Q: The target is the HTH-type transcriptional regulator PecS from Alteromonadales: MPDLNTKPMALIARLQQTTKEINGELCTSFEHYKLTDASFDVLATLLRAGPPHSLSPSELLEQMHITSGTMTTRIDKLEKKALVKRKTKKHDKRSVSVALTKKGLKLIDEVILEHVKTQEKIVSVFDQEEQFIFNALLEKYLAHSVNKKK

The starting design is a 63-residue minibinder: MTAEERIVLHLKGFFISEAEAISIVRGASSEEDLYRRLDKAFKERGYSAATFLSAVVVVRKML

Computed backbone of the complex, before any changes:
């Protein structure tokens, strides 16, 4: 056995490279629809709210755990694309809500299905037994890591 | 495997315990209630909306 075990560093390097490649592939599925991960998250959060798919900016901030400045920029971009619409309430013009448009709802439905297909394609390099083993190993590490950070 | 068993196995992949997964599936009074319970469990764990919505597509196919 060599004095220095190089197998751990190769394993870590491969995991890091794999994560980078997978993230890139997932991002291209959103880029086809001209969406960033950030923009998709806003649309998805509005969808999760149920009809009428409308939330105030403060409710969005609360669910997404991001800064108000970042949220405003994201909403602006989506509104320019007609995917969301800002509305004022009749009884209080200072109260603003952000809602999915019909265009936004149709788009998010399509993107979700494409995202699922992309995930299936990414892992298809592994058969079912390999995916099970790989997932179990990742789960083992993550369960240990989460407990340590408490 | 039954639909319940497949869904439980699927949820365990998201670090949801077997006991909690069984509780979610068996405790749901309707398909809509199932999705609400799933939404709560995924939010508590900090999963993105993308991850949640993807998981629901899979659960729907298992029903």
């Amino acid at each position: 056995m060599p004095d220095l075990n190089t197998k751990p560093m190769a394993l870590i390097a491969r995991l890091q490279q794999t994560t980078k490649e997978i993230n890139g592939e997932l991002c291209t599925s959103f880029e086809h629809y001209k969406l960033t991960d950030a923009s998709f998250d806003v649309l998805a959060t509005l969808l999760r709210a149920g009809p009428p798919h409308s939330l105030s900016p403060s409710e969005l901030l609360e669910q997404m755990h991001i800064t108000s400045g970042t949220m405003t920029t994201r909403i602006d971009k989506l509104e320019k694309k007609a995917l969301v619409k800002r509305k004022t309430k009749k009884h209080d013009k200072r109260s603003v809500s952000v809602a999915l448009t019909k265009k936004g709802l149709k788009l998010i439905d399509e993107v979700i299905l494409e995202h699922v297909k992309t995930q299936e394609k990414i892992v298809s390099v592994f058969d079912q037994e390999e995916q099970f083993i790989f997932n179990a190993l990742l789960e083992k590490y993550l369960a240990h890591s989460v407990n340590k950070k408490k | 495997m039954t639909a319940e068993e497949r869904i439980v196995l699927h949820l365990k992949g998201f670090f949801i315990s077997e006991a909690e997964a069984i509780s979610i599936v068996r405790g749901a009074s309707s398909e809509e209630d199932l999705y609400r319970r799933l939404d709560k469990a995924f939010k508590e764990r900090g999963y993105s909306a993308a991850t949640f919505l993807s998981a629901v597509v899979v659960v729907r196919k298992m029903l």

Where do they meet?

A: The binder's fourth helix lies against a helical surface that includes target Phe40, Ala44, Leu47, Ile112, Val116 and Gln119, while its third helix meets target Arg48. Structures and outcomes here are all computed, with no assay behind them. Each round compares a variant with the parent, the best design so far.

Q: Binder Phe15, in a loop, rests against target Leu142. Say we mutate Phe15 to Gly. Gain, loss, or no real change in binding?

A: A large predicted gain, making this the parent. Gly15 only grazes target Glu139, but the backbone of binder Gly13 now hydrogen-bonds to target Asn135. Losing the ring, or gaining glycine's flexibility, may let the loop settle better.

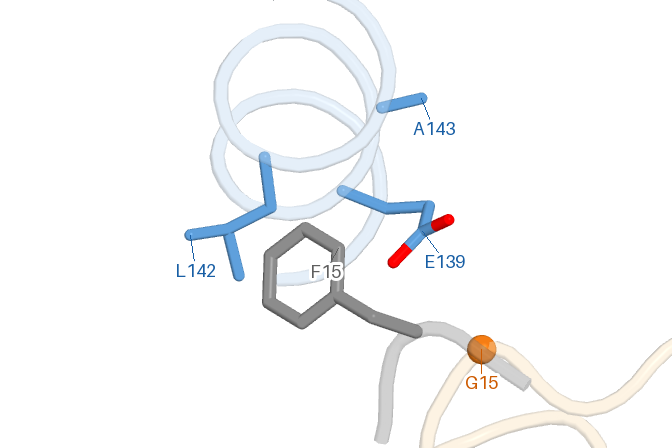
Phe15 to Gly, with the old side chain gray, the new residue orange, and target Glu139, Leu142 and Ala143 blue. Throughout, dashed lines are the polar contacts of just the one model drawn; only those that persist from model to model count as bonds in the text.

Q: Binder Thr2, near the N-terminus, and Arg60, in helix 4, have no lasting target contacts. What happens to affinity with Thr2 to Ser plus Arg60 to Lys?

A: Predicted affinity rises, and both mutations carry forward. Neither new residue engages the target, though binder Tyr35 gains a hydrogen bond to target Arg48's backbone and binder Leu53 now meets that arginine. How either mutation contributes is unclear.

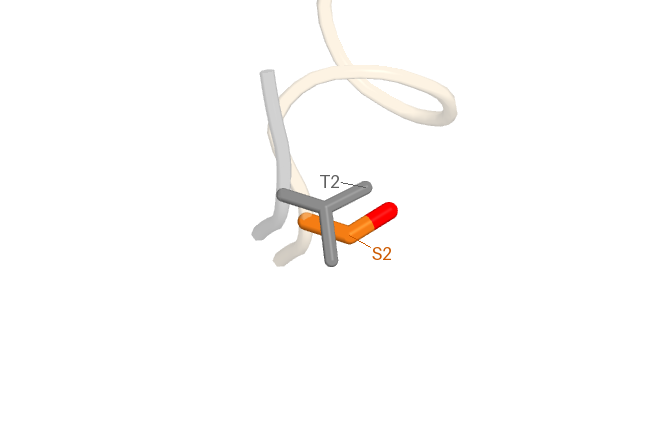
Thr2 to Ser, with no target residue near enough to draw.

Q: Binder Asp39, in helix 3, forms a salt bridge with target Arg48, which the binder's loop residue Tyr47 brushes. Are Asp39 to Glu and Tyr47 to Thr tolerated together?

A: No, predicted affinity is lower, so the parent stays. Thr47 still brushes Arg48, while Glu39 leans on it without the salt bridge. New contacts, including a bridge from binder Lys61 to target Glu120, do not compensate. The longer acid may fit poorly, but either mutation could be responsible.

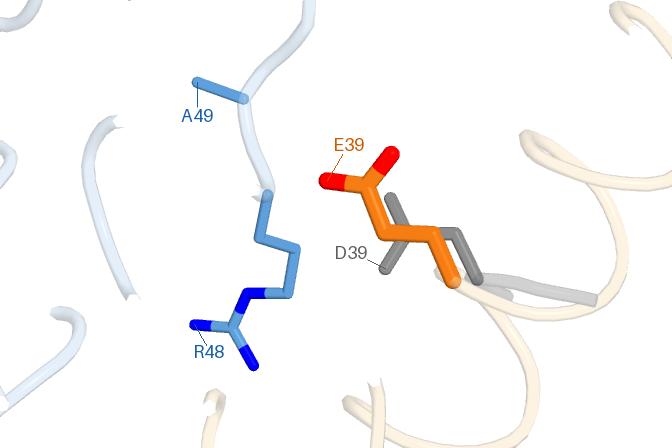
Asp39 to Glu beside target Arg48 and Ala49.

Q: Binder Lys61, in helix 4, has no stable partner on the target. Is binding worse after Lys61 to Arg?

A: No, it is modelled as about the same, and the parent stays. Arg61 just reaches target Leu113, and binder Asp39 adds packing against target Arg48. Position 61 seems peripheral.

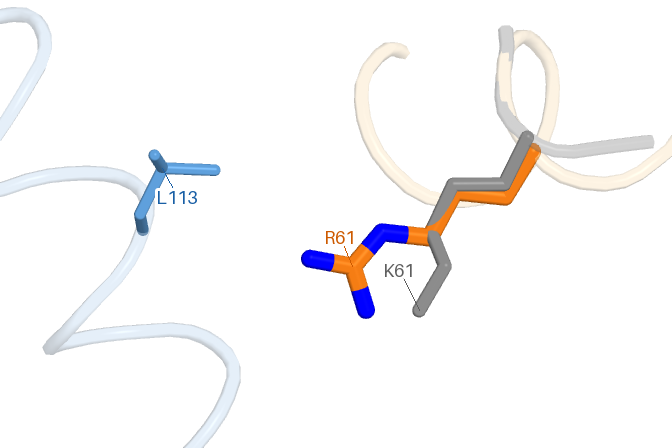
Lys61 to Arg beside target Leu113.

Q: Say we mutate binder Asp39 to Asn, removing the charge that pairs with target Arg48. Gain, loss, or no real change?

A: No real change is predicted, so Asp39 remains. Asn39 hydrogen-bonds to Arg48 and lies against it, while binder Lys43 no longer holds its positive charge close to the arginine. A neutral hydrogen bond can apparently stand in for the salt bridge.

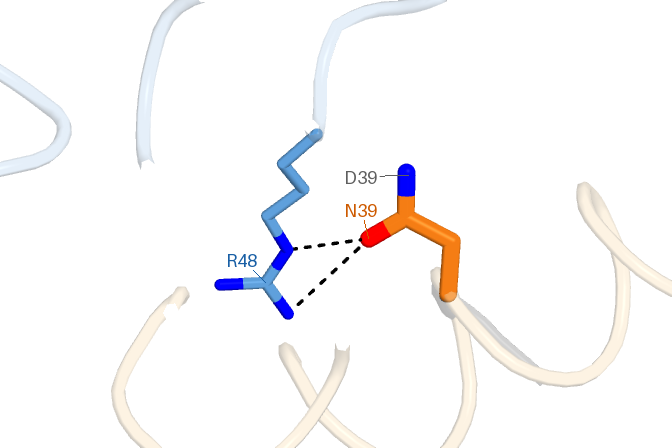
Asp39 to Asn beside target Arg48.

Q: Binder Ser54, in helix 4, hydrogen-bonds to target Gln119. What does Ser54 to Ala do to affinity?

A: Computed affinity falls, and the serine stays. Ala54 only skims target Ile112, Val116 and Gln119. Since the mutation removes just the hydroxyl, its hydrogen bond probably matters.

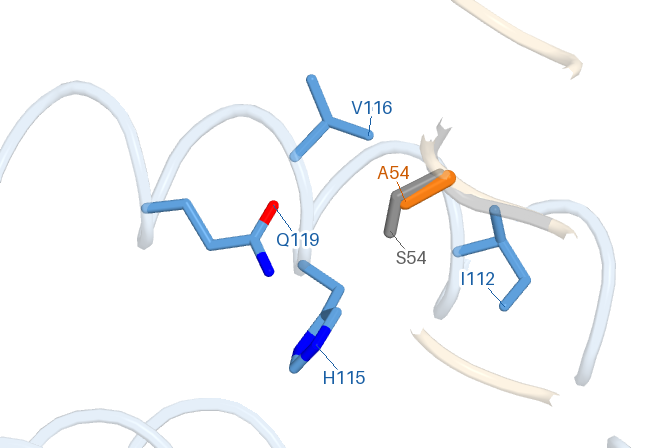
Ser54 to Ala among target Ile112, His115, Val116 and Gln119.

Q: Is Ser54 to Gln, which offers target Gln119 a different polar partner, tolerated without loss of affinity?

A: No, predicted affinity drops steeply, and the variant is set aside. It has no reliable placement on the target, so its contacts are unknown. Glutamine may be too long for the space.

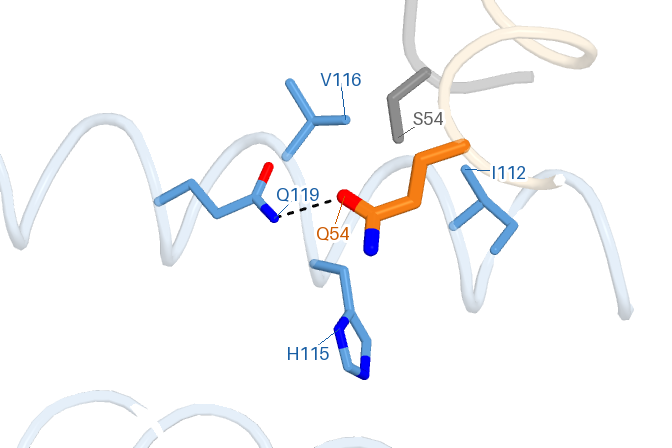
Ser54 to Gln among target Ile112, His115, Val116 and Gln119.

Q: Binder Phe42, in helix 3, makes only glancing contact with target Arg48. Is binding worse after Phe42 to Gln?

A: Yes, it is predicted to be far worse, so Phe42 stays. No dependable bound arrangement emerges. So light a contact hardly explains this; the ring may instead support the binder's own fold.

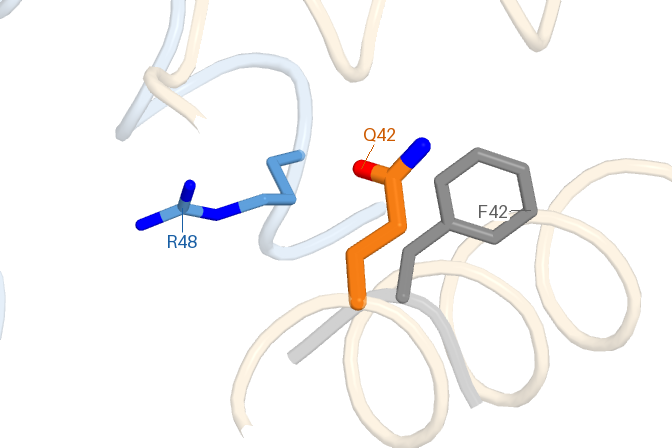
Phe42 to Gln beside target Arg48.

Q: Binder Ala49, in helix 4, sits against target Ala44. Say we introduce Ala49 to Glu. Gain, loss, or neither?

A: A large predicted loss, leaving the parent in place. Glu49 forms a salt bridge with target Arg48, but binder Tyr35, Lys43 and Leu53 each lose a contact with that residue. The new charge pair seems to disrupt a more valuable arrangement.

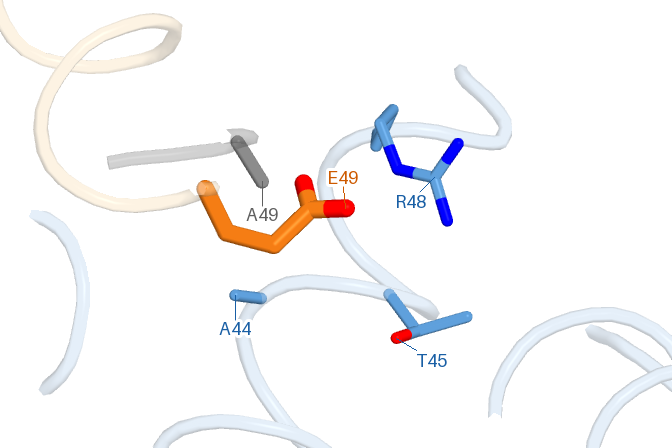
Ala49 to Glu beside target Ala44, Thr45 and Arg48.

Q: In binder helix 3, Asp33 makes no persistent target contact and Asp39 pairs with target Arg48. What happens with Asp33 to Glu plus Asp39 to Asn?

A: Predicted affinity holds steady, and neither is kept. Glu33 stays out of the interface, while Asn39 hydrogen-bonds to both the side chain and backbone of Arg48. Again, a short polar residue appears sufficient.

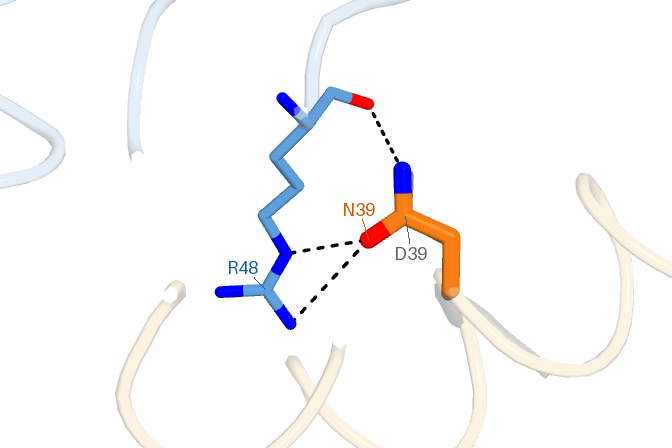
Asp39 to Asn next to target Arg48.

Q: Binder Tyr35, in helix 3, hydrogen-bonds to target Arg48's backbone, and binder Ala49 touches target Ala44. Are Tyr35 to Phe and Ala49 to Ile tolerated together?

A: Yes, with modelled affinity about unchanged, so the parent stays. Phe35 loses the bond, while Ile49 spreads over target Ala44, Thr45 and Arg48. Both mutations may be harmless, or extra packing may offset the missing hydroxyl.

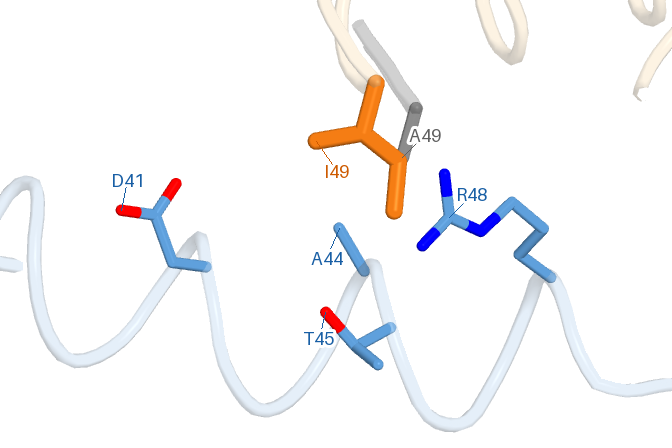
Ala49 to Ile beside target Asp41, Ala44, Thr45 and Arg48.

Q: Binder Ala50, in helix 4, presses against target Phe40. Does Ala50 to Gly make a worse binder than the parent?

A: No, it is predicted to bind better and becomes the parent. Gly50 only lightly contacts target Phe40, Ala44 and His115. Removing the methyl may let the helix seat more comfortably, though these contacts alone do not explain the gain.

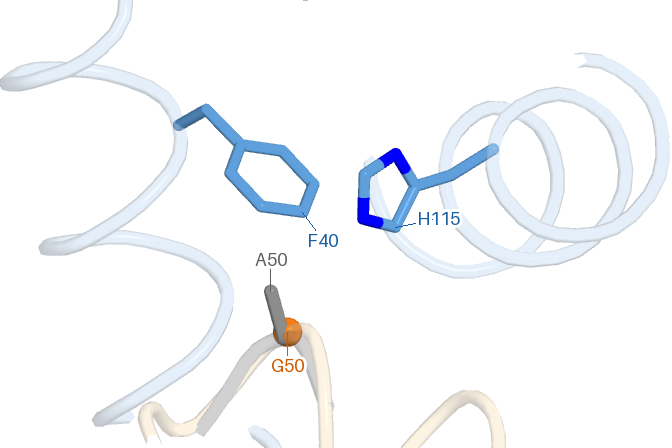
Ala50 to Gly beside target Phe40 and His115.

Q: In this parent, binder Ser54 still bonds to target Gln119. Say we repeat Ser54 to Gln here. Gain, loss, or no real change?

A: A large predicted loss, so Ser54 remains. Once more the binder cannot be placed with confidence. Glycine one turn away apparently makes no room for the longer side chain.

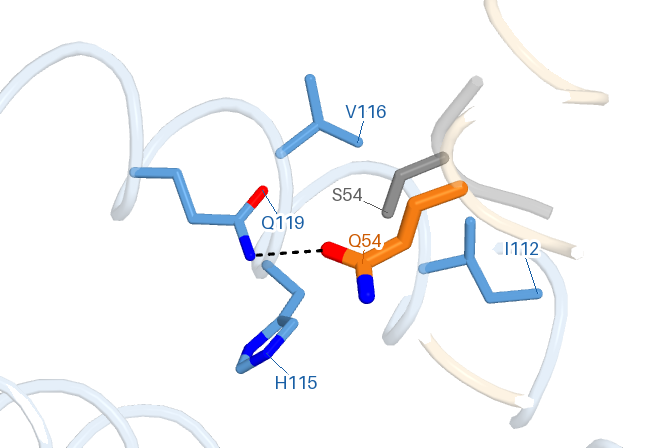
Ser54 to Gln near target Ile112, His115, Val116 and Gln119.

Q: Binder Leu53 nestles among target Ala44, Leu47, Arg48 and Ile112, beside Ser54's bond to target Gln119. What happens with Leu53 to Ile plus Ser54 to Tyr?

A: Predicted affinity falls sharply, and both are dropped. No trustworthy complex emerges. A bulky tyrosine fits the idea of crowding at 54, but isoleucine's branching near the backbone could also spoil the packing.

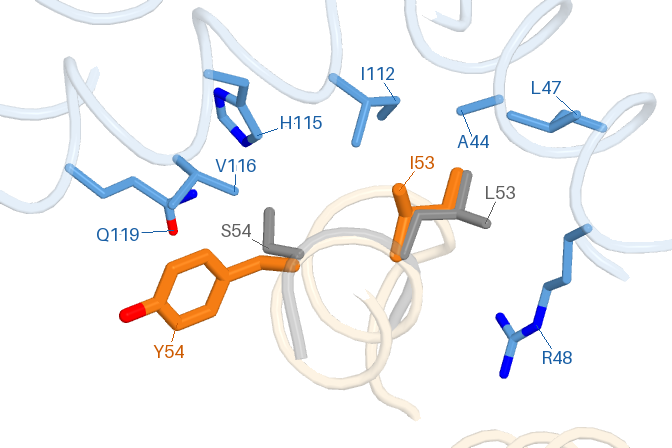
Leu53 to Ile and Ser54 to Tyr, overlaid on the parent's pose, with target Ala44, Leu47, Arg48, Ile112, His115, Val116 and Gln119.

Q: Binder Asp39 and Ser54 engage target Arg48 and Gln119, respectively. Is Asp39 to Glu with Ser54 to Glu tolerated?

A: No, much predicted affinity is lost, and the parent stands. Glu54 hydrogen-bonds to target His115 and Gln119, but Glu39 lacks the salt bridge, and binder Tyr35 and Tyr47 lose hydrogen bonds to Arg48. The cost could lie there, or in putting a charge against nonpolar target Val116.

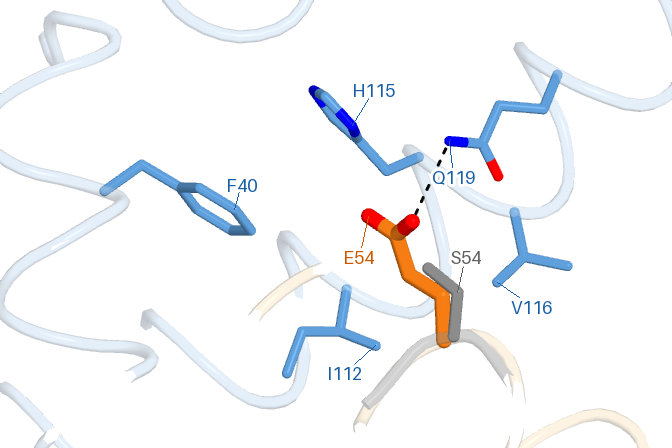
Ser54 to Glu among target Phe40, Ile112, His115, Val116 and Gln119.

Q: Binder Gly15 grazes target Glu139, and binder Ala49 now contacts target Ala44, Thr45 and Arg48. Is binding worse after Gly15 to Gln plus Ala49 to Gln?

A: Yes, far worse in the prediction, so neither is kept. The binder shifts, with Gln15 against target Leu142 and Gln49 against target Phe40, and the hydrogen bonds from binder Gly13 and Tyr35 disappear. Either larger side chain could be displacing it.

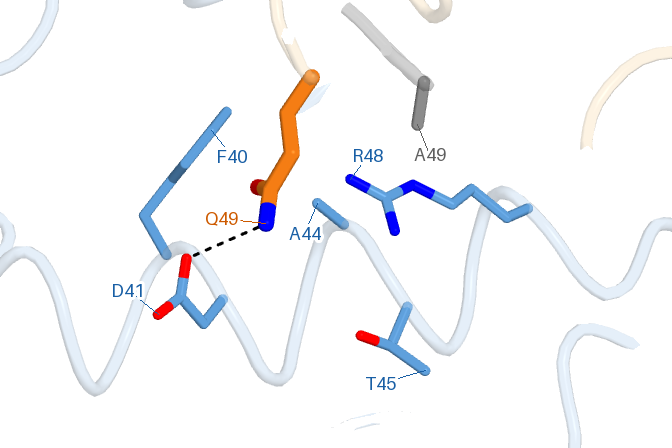
Ala49 to Gln beside target Phe40, Asp41, Ala44, Thr45 and Arg48.

Q: Binder Asp39 bridges to target Arg48, and binder Lys43 lies against that arginine despite their like charges. Say we combine Asp39 to Leu and Lys43 to Arg. Gain, loss, or neither?

A: A large computed loss, and the parent stays. Both new residues touch Arg48, but the salt bridge and binder Tyr35's hydrogen bond are gone. Positive charges remain close with no acid at 39 to offset them, a plausible cost, though neither mutation is tested alone.

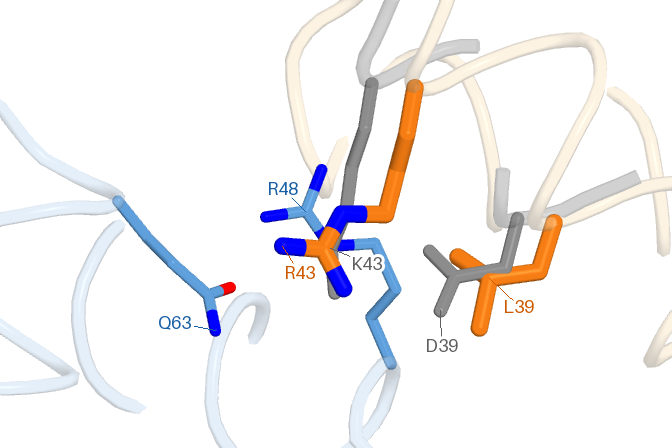
Lys43 to Arg and Asp39 to Leu beside target Arg48 and Gln63.

Q: What happens when that salt-bridging binder residue changes alone, Asp39 to Ala?

A: Predicted affinity falls a long way, so Asp39 stays. Ala39 scarcely reaches target Arg48, and binder Tyr35 loses its hydrogen bond. Since asparagine is tolerated, the likely need is a well-placed polar group, charged or not.

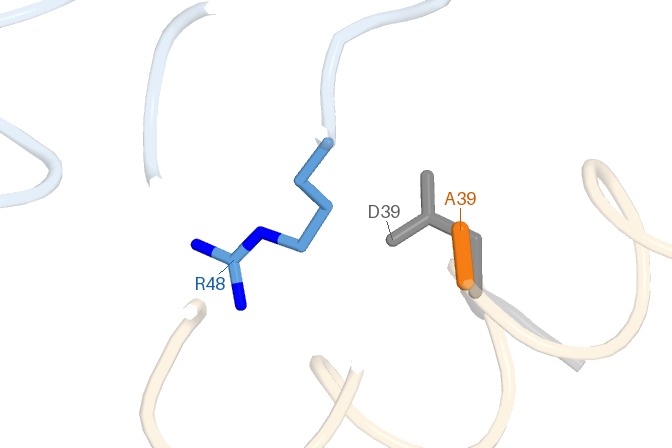
Asp39 to Ala beside target Arg48.

Q: Binder Gly13, in helix 1, bonds through its backbone to target Asn135. Is Gly13 to Asn tolerated?

A: Yes, with predicted affinity essentially unchanged, and the parent stays. Asn13 keeps the same bond, presumably because it needs no particular side chain.

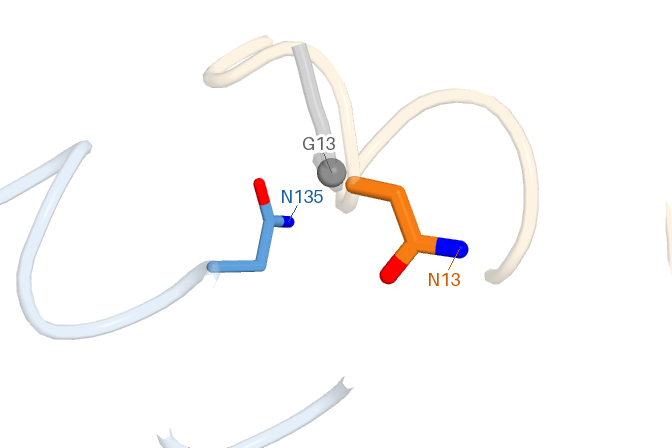
Gly13 to Asn beside target Asn135.

Q: Which design is best overall?

A: The one carrying Thr2 to Ser, Phe15 to Gly, Ala50 to Gly and Arg60 to Lys. It is predicted to bind far better than the start, with a confidently modelled interface. Its sequence is: MSAEERIVLHLKGFGISEAEAISIVRGASSEEDLYRRLDKAFKERGYSAGTFLSAVVVVKKML

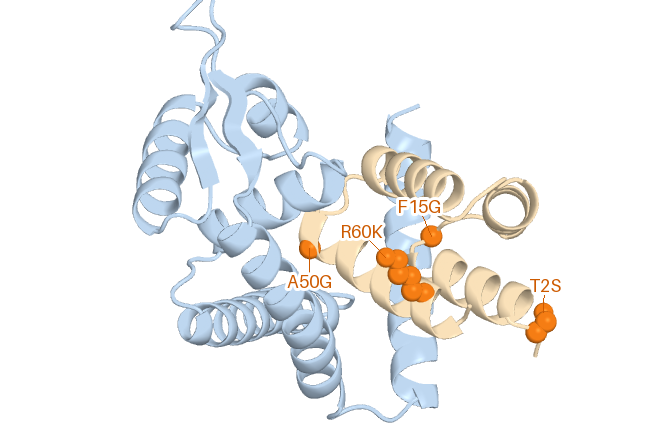
The final complex, with the target pale blue, the binder pale orange, and side chains that differ from the start as orange spheres.

Q: What does this target want from a binder?

A: The predictions favor surrounding target Arg48, with a short polar side chain, Asp or Asn, at binder position 39 and further contacts from binder Tyr35, Phe52 and the Tyr47 backbone. Binder Leu53 and Val57 cover the nonpolar patch around target Leu47, Ile112, Leu113 and Val116, although neither is varied alone. Small residues are favored elsewhere on the binder: serine at 54 to bond with target Gln119, and glycine at 15 and 50. Binder Phe42 is best retained, perhaps for the fold.

The predictions disfavor alanine at 39 or 54, long side chains at 54, and glutamate at 49, where alanine serves and isoleucine appears acceptable. Even a new salt bridge can accompany weaker predicted binding when the existing contacts around target Arg48 are disturbed.